# Mutating an antibody Fv against a Bacteroidota HMA domain

The binder covers a surface of the target made of two helical stretches and the loops beside them. Alanines, a leucine and a phenylalanine offer nonpolar contact, several glutamates supply negative charge, and an asparagine and an arginine sit a helical turn apart. The target is an HMA domain-containing protein from Bacteroidota, and the binder is an antibody Fv.

Target sequence: MQTLRFTTSINCGNCVRAVTPALNELAGAGNWQVDTAVPEKVLTVQSDKLTPEQVVAAVQEEGFEITEA

Starting design: VH: QVQLVQSGAEVKKPGSSVKVSCKASGGTSIYQAGSWVRQAPGQGLEWMGGISPVFGKANYAQKFQGRVTITADESTSTAYMELSSLRSEDTAVYYCARKGSVSGEDTRGAYHALAIWGQGTTVTVSS VL: QSALTQPASVSASPGQSITISCTGTSSDIGDDNLVSWYQQHPGKAPKLLIFDDNERPSGVSHRFSGSKSGNTASLTISGLQAEDEADYYCSSNLEGRRWVFGTGTKVTVL

Co-folded model of the target and the binder:
Amino acid sequence: MQTLRFTTSINCGNCVRAVTPALNELAGAGNWQVDTAVPEKVLTVQSDKLTPEQVVAAVQEEGFEITEA
Amino acid sequence: QVQLVQSGAEVKKPGSSVKVSCKASGGTSIYQAGSWVRQAPGQGLEWMGGISPVFGKANYAQKFQGRVTITADESTSTAYMELSSLRSEDTAVYYCARKGSVSGEDTRGAYHALAIWGQGTTVTVSS
Amino acid sequence: QSALTQPASVSASPGQSITISCTGTSSDIGDDNLVSWYQQHPGKAPKLLIFDDNERPSGVSHRFSGSKSGNTASLTISGLQAEDEADYYCSSNLEGRRWVFGTGTKVTVL
């Protein structure tokens, strides 16, 4: 089990709602979270299988900026 | 500024197929042109289907299941919609469209709406 | 999947306000299904007017406002102007990946 971390532009409740279907399909519900209370808007993803590149691609497809932390 | 540019008008015979292209330029997410919408003359907008190139998945409205194929070519930033077994009632303008993004200044926040539309492609099916 | 129900036409004089309804089932227009509205002039592609039930993109006049209550969304155009004469469509985003459109409303400025 690894925790992947990313700085993102996911900055609000509607933003979280917008990425939710993609991240649930990618990582599974309950295996990711976004901390919108910090300036970095940190996305964390728990997975044994995913690469950072897969997470970046899925989030970018939904229209958000993202870089690996 | 993201733009969606579609292929030109087509005239087809019943029973044939048509493939419409939609090329994205500008912006940071070229695959958000994930939906196709059609409009028959004098009629309303009708969602046909869409694609997520990242997940390699298309989904289709029930009405078009089995006749429509939506694909994307990541290397050319181009999405395609192919409609087979054409009938006269398939005469319509076909649009590609995409959701908004953070980097789109005019479309900021519109993640649950079709914010950017292609110019439309007229397909005429006649004997 | 049935289209969302809109009135076929609405007309009013310049300066008046109109409201266009958009009604669906609870699965089509519920708490989790965000509604958008589109304006379409003849021969043009649709243009986004309202997203997330009541938000305006930059560049869209404050004369356009949206609301949603129960299974009905509404678009209000205040201070009606000649250029508002167009077709208007609602749409609901289903499960983030699918859309359903309303039947469309032709607005006529008298």

All structures and outcomes here are computed predictions, not laboratory measurements. Binder residues carry H: for the heavy chain or L: for the light chain, and target residues have no prefix. Numbering is sequential along each chain rather than by an antibody scheme. Each step mutates the incumbent, the best design so far, and is judged against it.

In the starting model, CDR-H2 reaches both helices, around E25 and E61. CDR-H3 extends from S9 and F64 to A18, while the light chain meets N14, R17 and E25.

## Step 1: L:L34F

Against the incumbent, the L:L34F variant ties on predicted affinity. In CDR-L1, L:L34 rests against R17. The larger phenylalanine cannot be placed reliably, so the contacts do not explain the tie. The starting design stays.

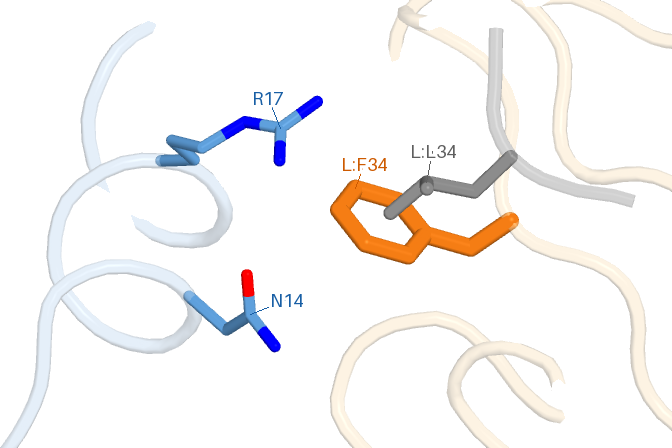
L:L34F beside N14 and R17, with the old side chain in gray, the new one in orange and target residues in blue. Throughout, dashed lines are the polar contacts of just the one model drawn; a bond that most other predictions lack is treated as absent in the text.

## Step 2: H:Y111V

With H:Y111V in place, modelled binding is about the same as for the incumbent. The CDR-H3 tyrosine lies against C15, A18 and F64, and valine keeps A18 and F64 but gives up C15. Elsewhere, H:F55 gains contact with A58 and H:S103 with E65. The tie suggests that this nonpolar patch does not require an aromatic partner. The mutation is not kept.

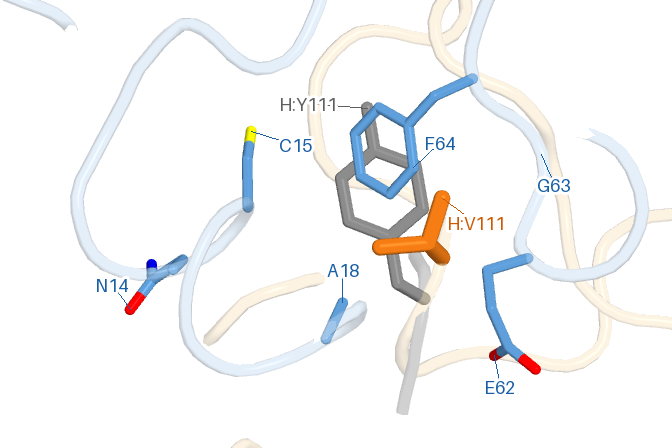
H:Y111V with target residues including C15, A18 and F64.

## Step 3: H:H112N

Carrying H:H112N, the binder is predicted to be greatly improved in binding over the incumbent. The histidine, in CDR-H3, simply leans on A18. Asparagine retains that contact and adds hydrogen bonds to R17 and the backbone of N14. Further away, H:A33 settles against E61, H:F55 against A58 and H:K57 against E25.

A compact amide can both donate and accept hydrogen bonds, which probably suits this polar spot better than the bulkier ring does. H:H112N is carried forward.

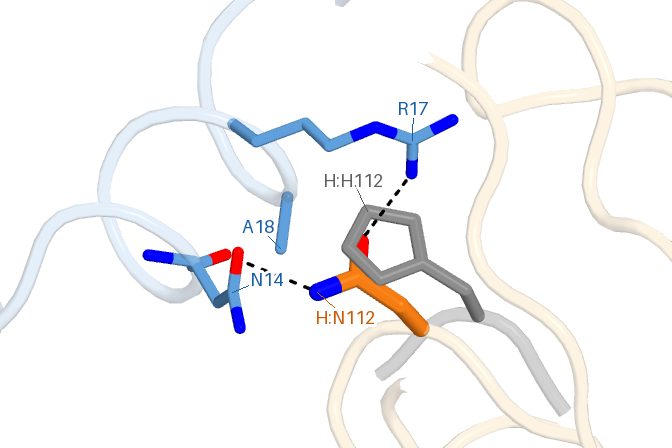
H:H112N with N14, R17 and A18 of the target.

## Step 4: H:G100L, H:N112D and L:N33K

With H:G100L, H:N112D and L:N33K present, the binder's hold is expected to loosen sharply. In the incumbent, H:N112 bonds to N14 and R17, H:G100 in CDR-H3 grazes E62 and G63, and L:N33 in CDR-L1 grazes R17.

None of the new residues has a dependable modelled position, leaving only chemistry as a guide. Aspartate lacks the amide's hydrogen-bond donor, lysine may put positive charge near R17, and leucine adds bulk where there was no side chain. Any of these could contribute, and all are dropped.

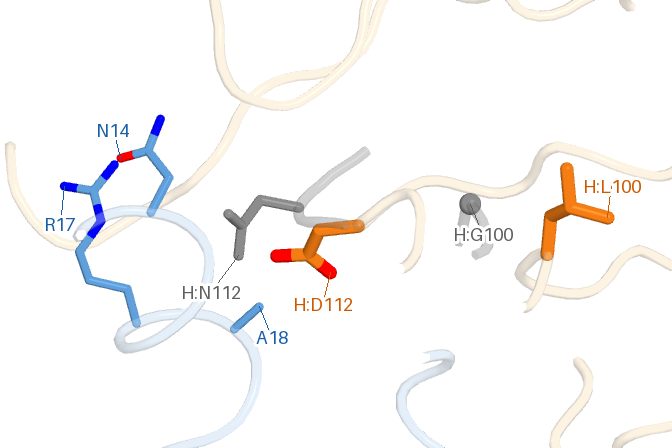
H:N112D and H:G100L, shown with N14, R17 and A18.

## Step 5: H:K57Y, H:G100T and L:L34I

Consider H:K57Y, H:G100T and L:L34I: relative to the incumbent, computed affinity is greatly lowered. In CDR-H2, tyrosine replaces the salt bridge from H:K57 to E25 with a hydrogen bond. H:T100 only skims G63. Where L:L34 sits against N14 and R17, isoleucine makes just glancing contact with them and A18.

H:S101 also loses contact with G63, and the hydrogen bonds from H:V102 to the G63 backbone and from H:N112 to the N14 backbone disappear. A new salt bridge between L:D32 and R17 and added contact between H:K99 and E62 do not compensate. Both the lost charge pair and a shifted CDR-H3 are plausible causes. The incumbent stands.

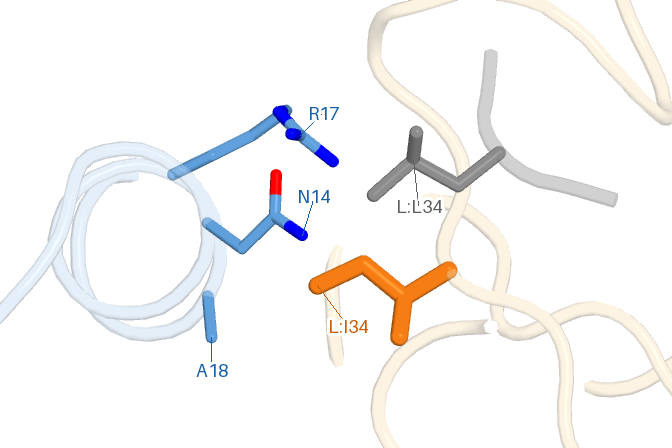
L:L34I next to N14, R17 and A18.

## Step 6: H:P53V and H:G104N

Against the incumbent, the variant with H:P53V and H:G104N wins on predicted affinity. H:P53 in CDR-H2 hardly reaches E61, whereas valine hydrogen-bonds to it through its backbone. Position H:104, in CDR-H3, has no lasting target contact before or after. H:Y31 gains contact with Q60, and H:F55 loses A58.

Proline has no backbone NH, so replacing it frees a donor for the glutamate. That is a likely source of the gain, although neither mutation is tested alone. Both are carried forward.

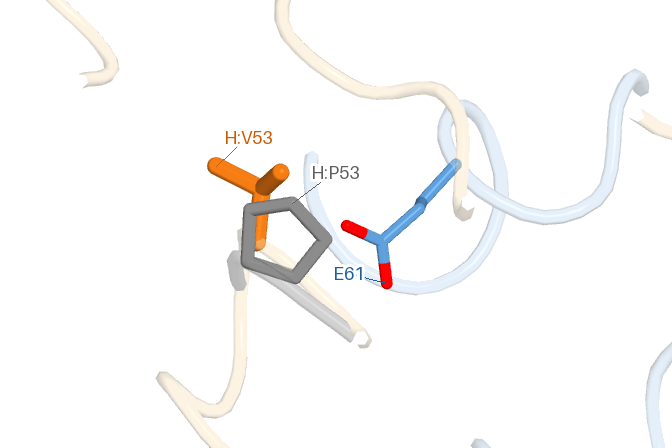
H:P53V alongside the target's E61.

## Step 7: L:N33T

With L:N33T in place, predicted binding is about the same as for the incumbent. Asparagine and threonine each only brush R17, so exchanging these small polar residues at the rim appears to matter little. L:N33 stays.

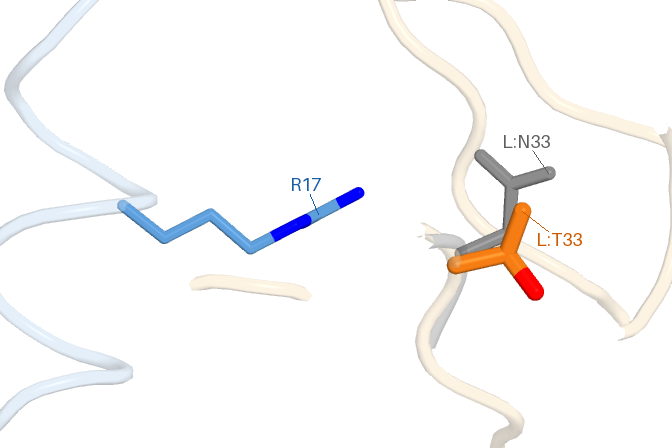
L:N33T and the target's R17.

## Step 8: L:L34Q

Carrying L:L34Q, the binder is impaired in modelled binding relative to the incumbent. Leucine lies against both N14 and R17, but glutamine keeps only N14. R17 also loses its hydrogen bonds to H:N112 and to the backbones of L:D32 and L:N93. The leucine may steady the arginine's flexible side chain where those partners can reach it. L:L34 is retained.

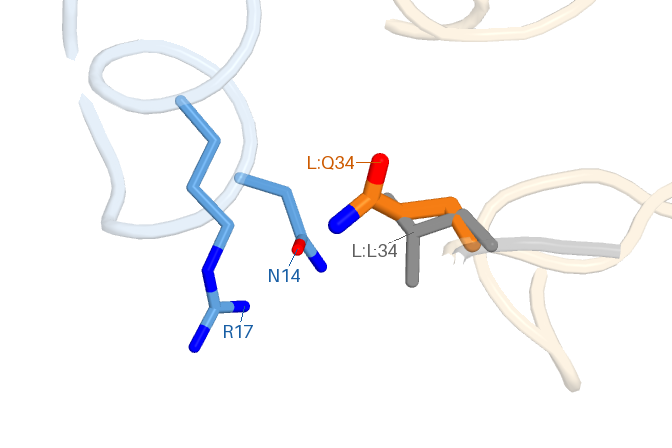
L:L34Q with N14 and R17.

## Step 9: L:L34F

When L:L34F is made in the current incumbent, the binder's hold is predicted to loosen greatly. Phenylalanine still contacts N14 and R17, but H:N112 loses its hydrogen bonds to both, and the L:N93 backbone loses its bond to R17.

The same mutation ties in step 1, before H:N112 is present. A reasonable inference is that the ring becomes costly once there is a close-fitting polar network to disturb. It is not kept.

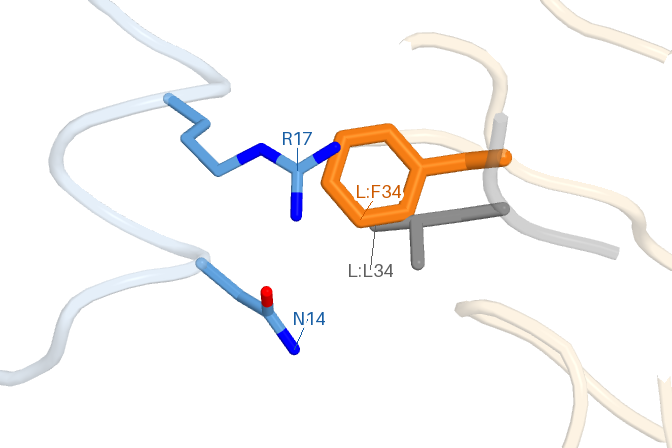
L:L34F shown with N14 and R17.

## Step 10: H:V102I, H:R108L and H:Y111P

Consider H:V102I, H:R108L and H:Y111P, all in CDR-H3: predicted affinity is neither raised nor lowered relative to the incumbent. Isoleucine preserves valine's backbone bond with G63 and its contact with F64. It gives up E65 for S9, which it both touches and bonds to through its backbone. H:L108 loses the arginine's faint contact with E65, while proline adds A18 to the tyrosine's C15 and F64.

H:S103 and the H:N104 backbone also engage E65, and H:T107 meets N11. These extra contacts bring no clear net benefit, and the set is not adopted.

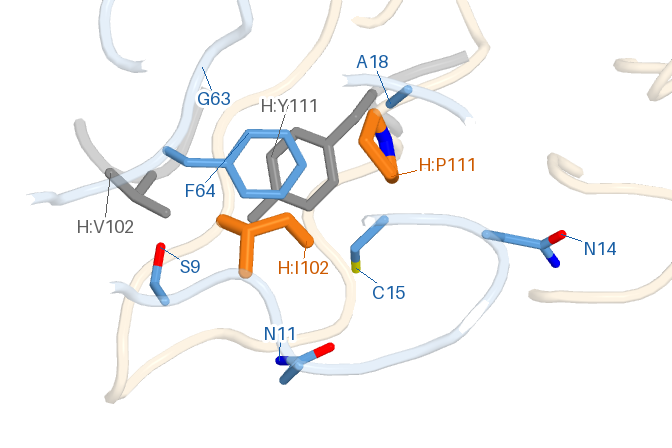
H:V102I and H:Y111P with target residues including S9, C15, A18, G63 and F64.

## Step 11: H:S52D, H:S101T and H:Y111M

Against the incumbent, the variant with H:S52D, H:S101T and H:Y111M loses on computed affinity. H:S52 in CDR-H2 hydrogen-bonds to E61, whereas aspartate sets a negative charge close to E61 and E62. Threonine keeps the serine's contact with G63, and methionine stays on F64 while trading C15 for A18. H:V102 shifts from E65 to S9, and H:S103 picks up E65.

Exchanging a hydrogen bond for charge repulsion is the most plausible cause, though it is not isolated. The incumbent remains.

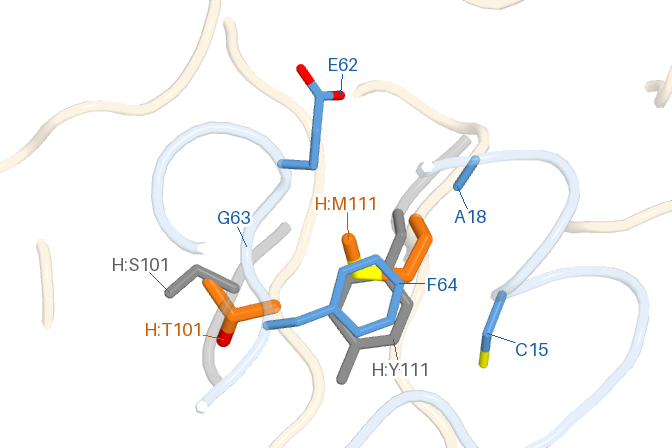
H:Y111M and H:S101T with C15, A18, E62, G63 and F64.

## Step 12: H:V54L

With H:V54L in place, binding is predicted to be weaker than for the incumbent. This CDR-H2 valine fits against A57, A58 and E61. Leucine keeps the alanine contacts and the backbone hydrogen bond to E61, but no longer rests against that glutamate. The shorter, beta-branched side chain seems to match this helix face better, and H:V54 stays.

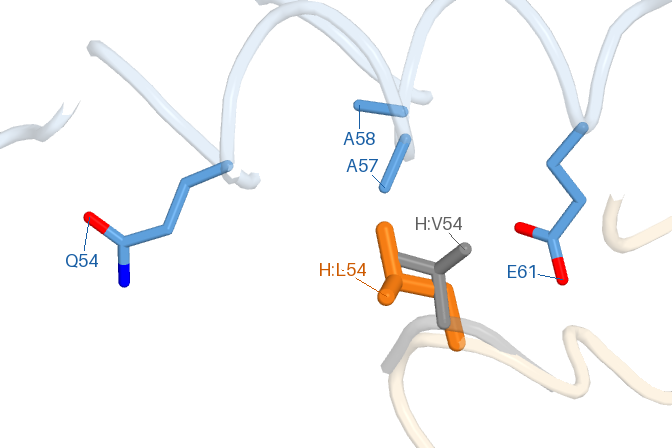
H:V54L beside Q54, A57, A58 and E61 of the target.

## Step 13: H:S101M, H:Y111P and L:G96S

Carrying H:S101M, H:Y111P and L:G96S, the binder is improved in predicted binding over the incumbent. Methionine touches G63 more lightly than serine does, and proline covers A18 as well as C15 and F64. In CDR-L3, serine sits against P21, where glycine only skirts R17 and P21. H:K99 gains contact with E62, H:V102 leaves E65 to touch and hydrogen-bond to S9, and H:Y31 loses Q60.

Proline's compact ring may suit the nonpolar patch, and serine may fill space at P21. However, H:Y111P is also part of the tie in step 10, and no single mutation can take the credit. All three are carried forward.

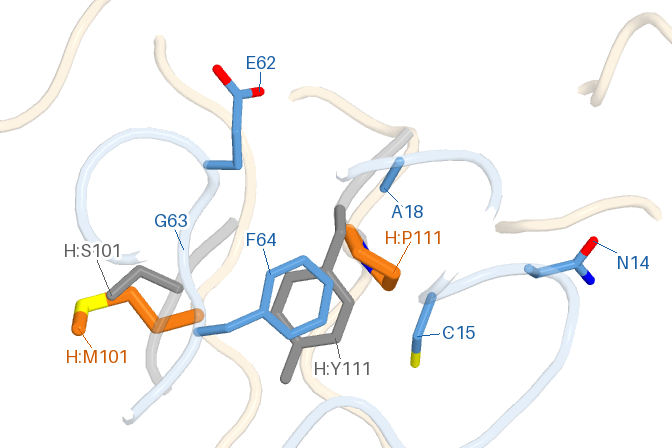
H:Y111P and H:S101M with target residues including C15, A18, G63 and F64.

## Step 14: H:F55L and H:E105L

With H:F55L and H:E105L present, the binder's grip is expected to hold at the incumbent's level. In CDR-H2, leucine keeps the phenylalanine's contacts with A22 and E25 but misses L26. In CDR-H3, H:E105L removes a negative charge near E65 without forming a lasting contact. H:R98 and H:K99 gain hydrogen bonds to the backbones of E61 and A18, respectively.

Lost packing and relieved repulsion may cancel, or both may be minor. Neither mutation is kept.

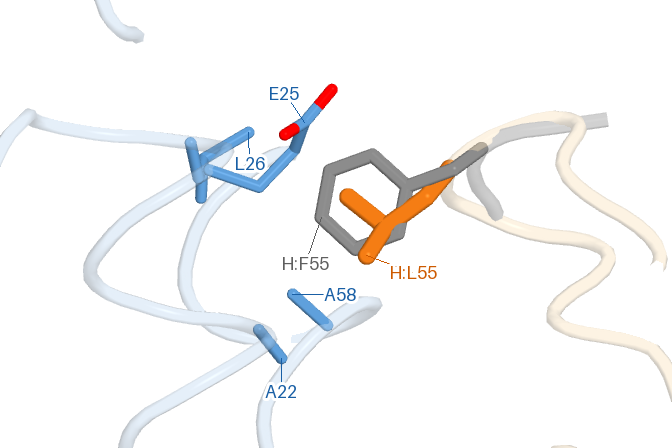
H:F55L with A22, E25, L26 and A58 of the target.

## Step 15: H:Q32N

Consider H:Q32N: modelled affinity is neither raised nor lowered relative to the incumbent. The CDR-H1 glutamine lies against E61, which the shorter asparagine scarcely reaches. That contact appears to contribute little. The incumbent is unchanged.

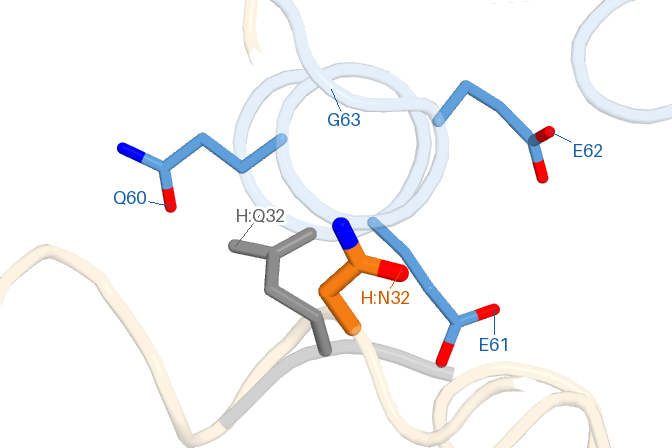
H:Q32N near Q60, E61, E62 and G63.

## Step 16: L:L34V

Against the incumbent, the L:L34V variant ties on predicted affinity. Valine gives up N14 but stays against R17, and the surrounding hydrogen bonds survive, as they do not in steps 8 and 9. Supporting R17 without disturbing its partners seems more important here than touching N14. L:L34 remains.

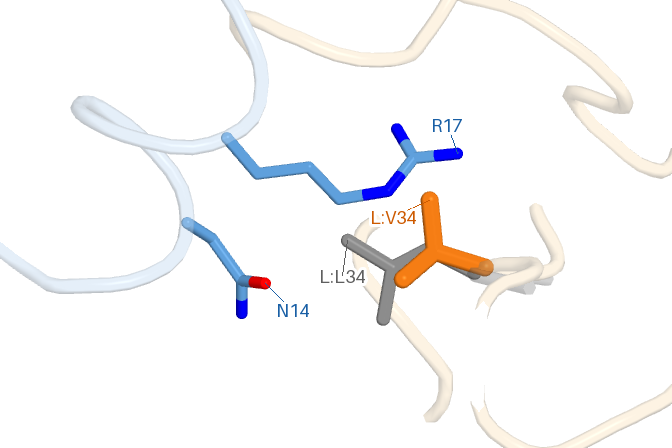
L:L34V alongside N14 and R17.

## Step 17: H:S52I, H:G100Q and L:S96H

With H:S52I, H:G100Q and L:S96H in place, computed binding is much weaker than for the incumbent. Isoleucine loses the serine's hydrogen bond to E61, and glutamine lacks even glycine's light touch on G63. Histidine keeps the contact with P21.

Neighbouring contacts rearrange too. H:V102 no longer rests on S9, nor H:P111 on A18, and H:E105 is no longer close to E65. Meanwhile H:V53 meets E61, H:M101 meets F64, and H:V102 bonds to the E65 backbone. The lost serine bond and a displaced CDR-H3 could each contribute. The set is discarded.

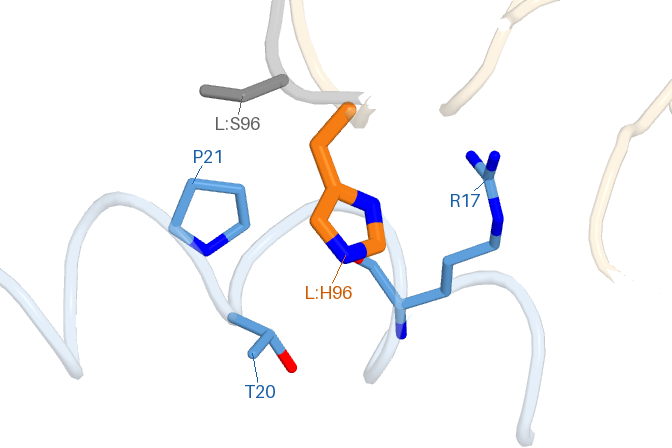
L:S96H with R17, T20 and P21.

## The resulting design

The best design overall comes from step 13 and carries H:P53V, H:S101M, H:G104N, H:Y111P, H:H112N and L:G96S. It is predicted to bind far better than the starting design, and its interface is modelled with confidence.

Final design: VH: QVQLVQSGAEVKKPGSSVKVSCKASGGTSIYQAGSWVRQAPGQGLEWMGGISVVFGKANYAQKFQGRVTITADESTSTAYMELSSLRSEDTAVYYCARKGMVSNEDTRGAPNALAIWGQGTTVTVSS VL: QSALTQPASVSASPGQSITISCTGTSSDIGDDNLVSWYQQHPGKAPKLLIFDDNERPSGVSHRFSGSKSGNTASLTISGLQAEDEADYYCSSNLESRRWVFGTGTKVTVL

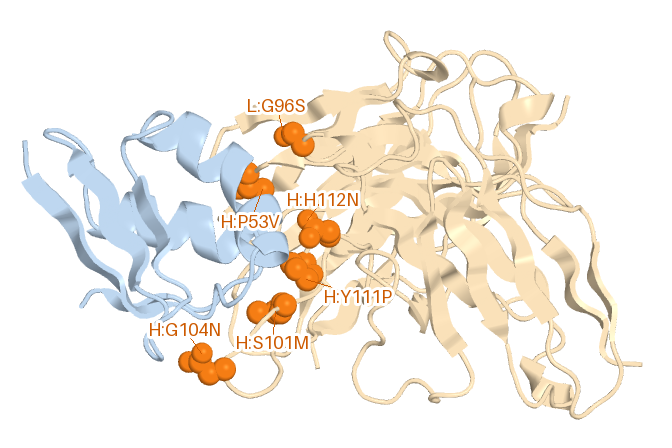
The whole final complex, with the target in pale blue, the binder in pale orange and side chains that differ from the start as orange spheres.

## What this target wants from a binder

Around N14 and R17, the predictions favor a small neutral amide at H:112, the only mutation to give a large gain alone. L:D32, L:D52 and L:N93 complete the polar network, supported by leucine or valine at L:34. Glutamine and phenylalanine at L:34 are best avoided once H:N112 is present, and isoleucine appears only in a losing combination.

At the glutamates, the models favor hydrogen-bond donors and positive charge. E61 takes the H:S52 hydroxyl and the backbones of H:V53 and H:V54, E25 pairs with H:K57, and E62 pairs with H:K99 and L:R97. Every variant that replaces H:S52, H:K57 or the CDR-H3 glycine H:G100 loses predicted affinity, so these are safer kept, although none is changed alone.

On the nonpolar patches, the predictions favor fit over size. Valine beats leucine at H:54, and proline is enough at H:111 to cover C15, A18 and F64. H:V102 lies on S9 and F64 while its backbone pairs with G63, H:F55 covers A22 and L26, and L:S96 meets P21. Added bulk is best avoided wherever it would cost neighbouring hydrogen bonds.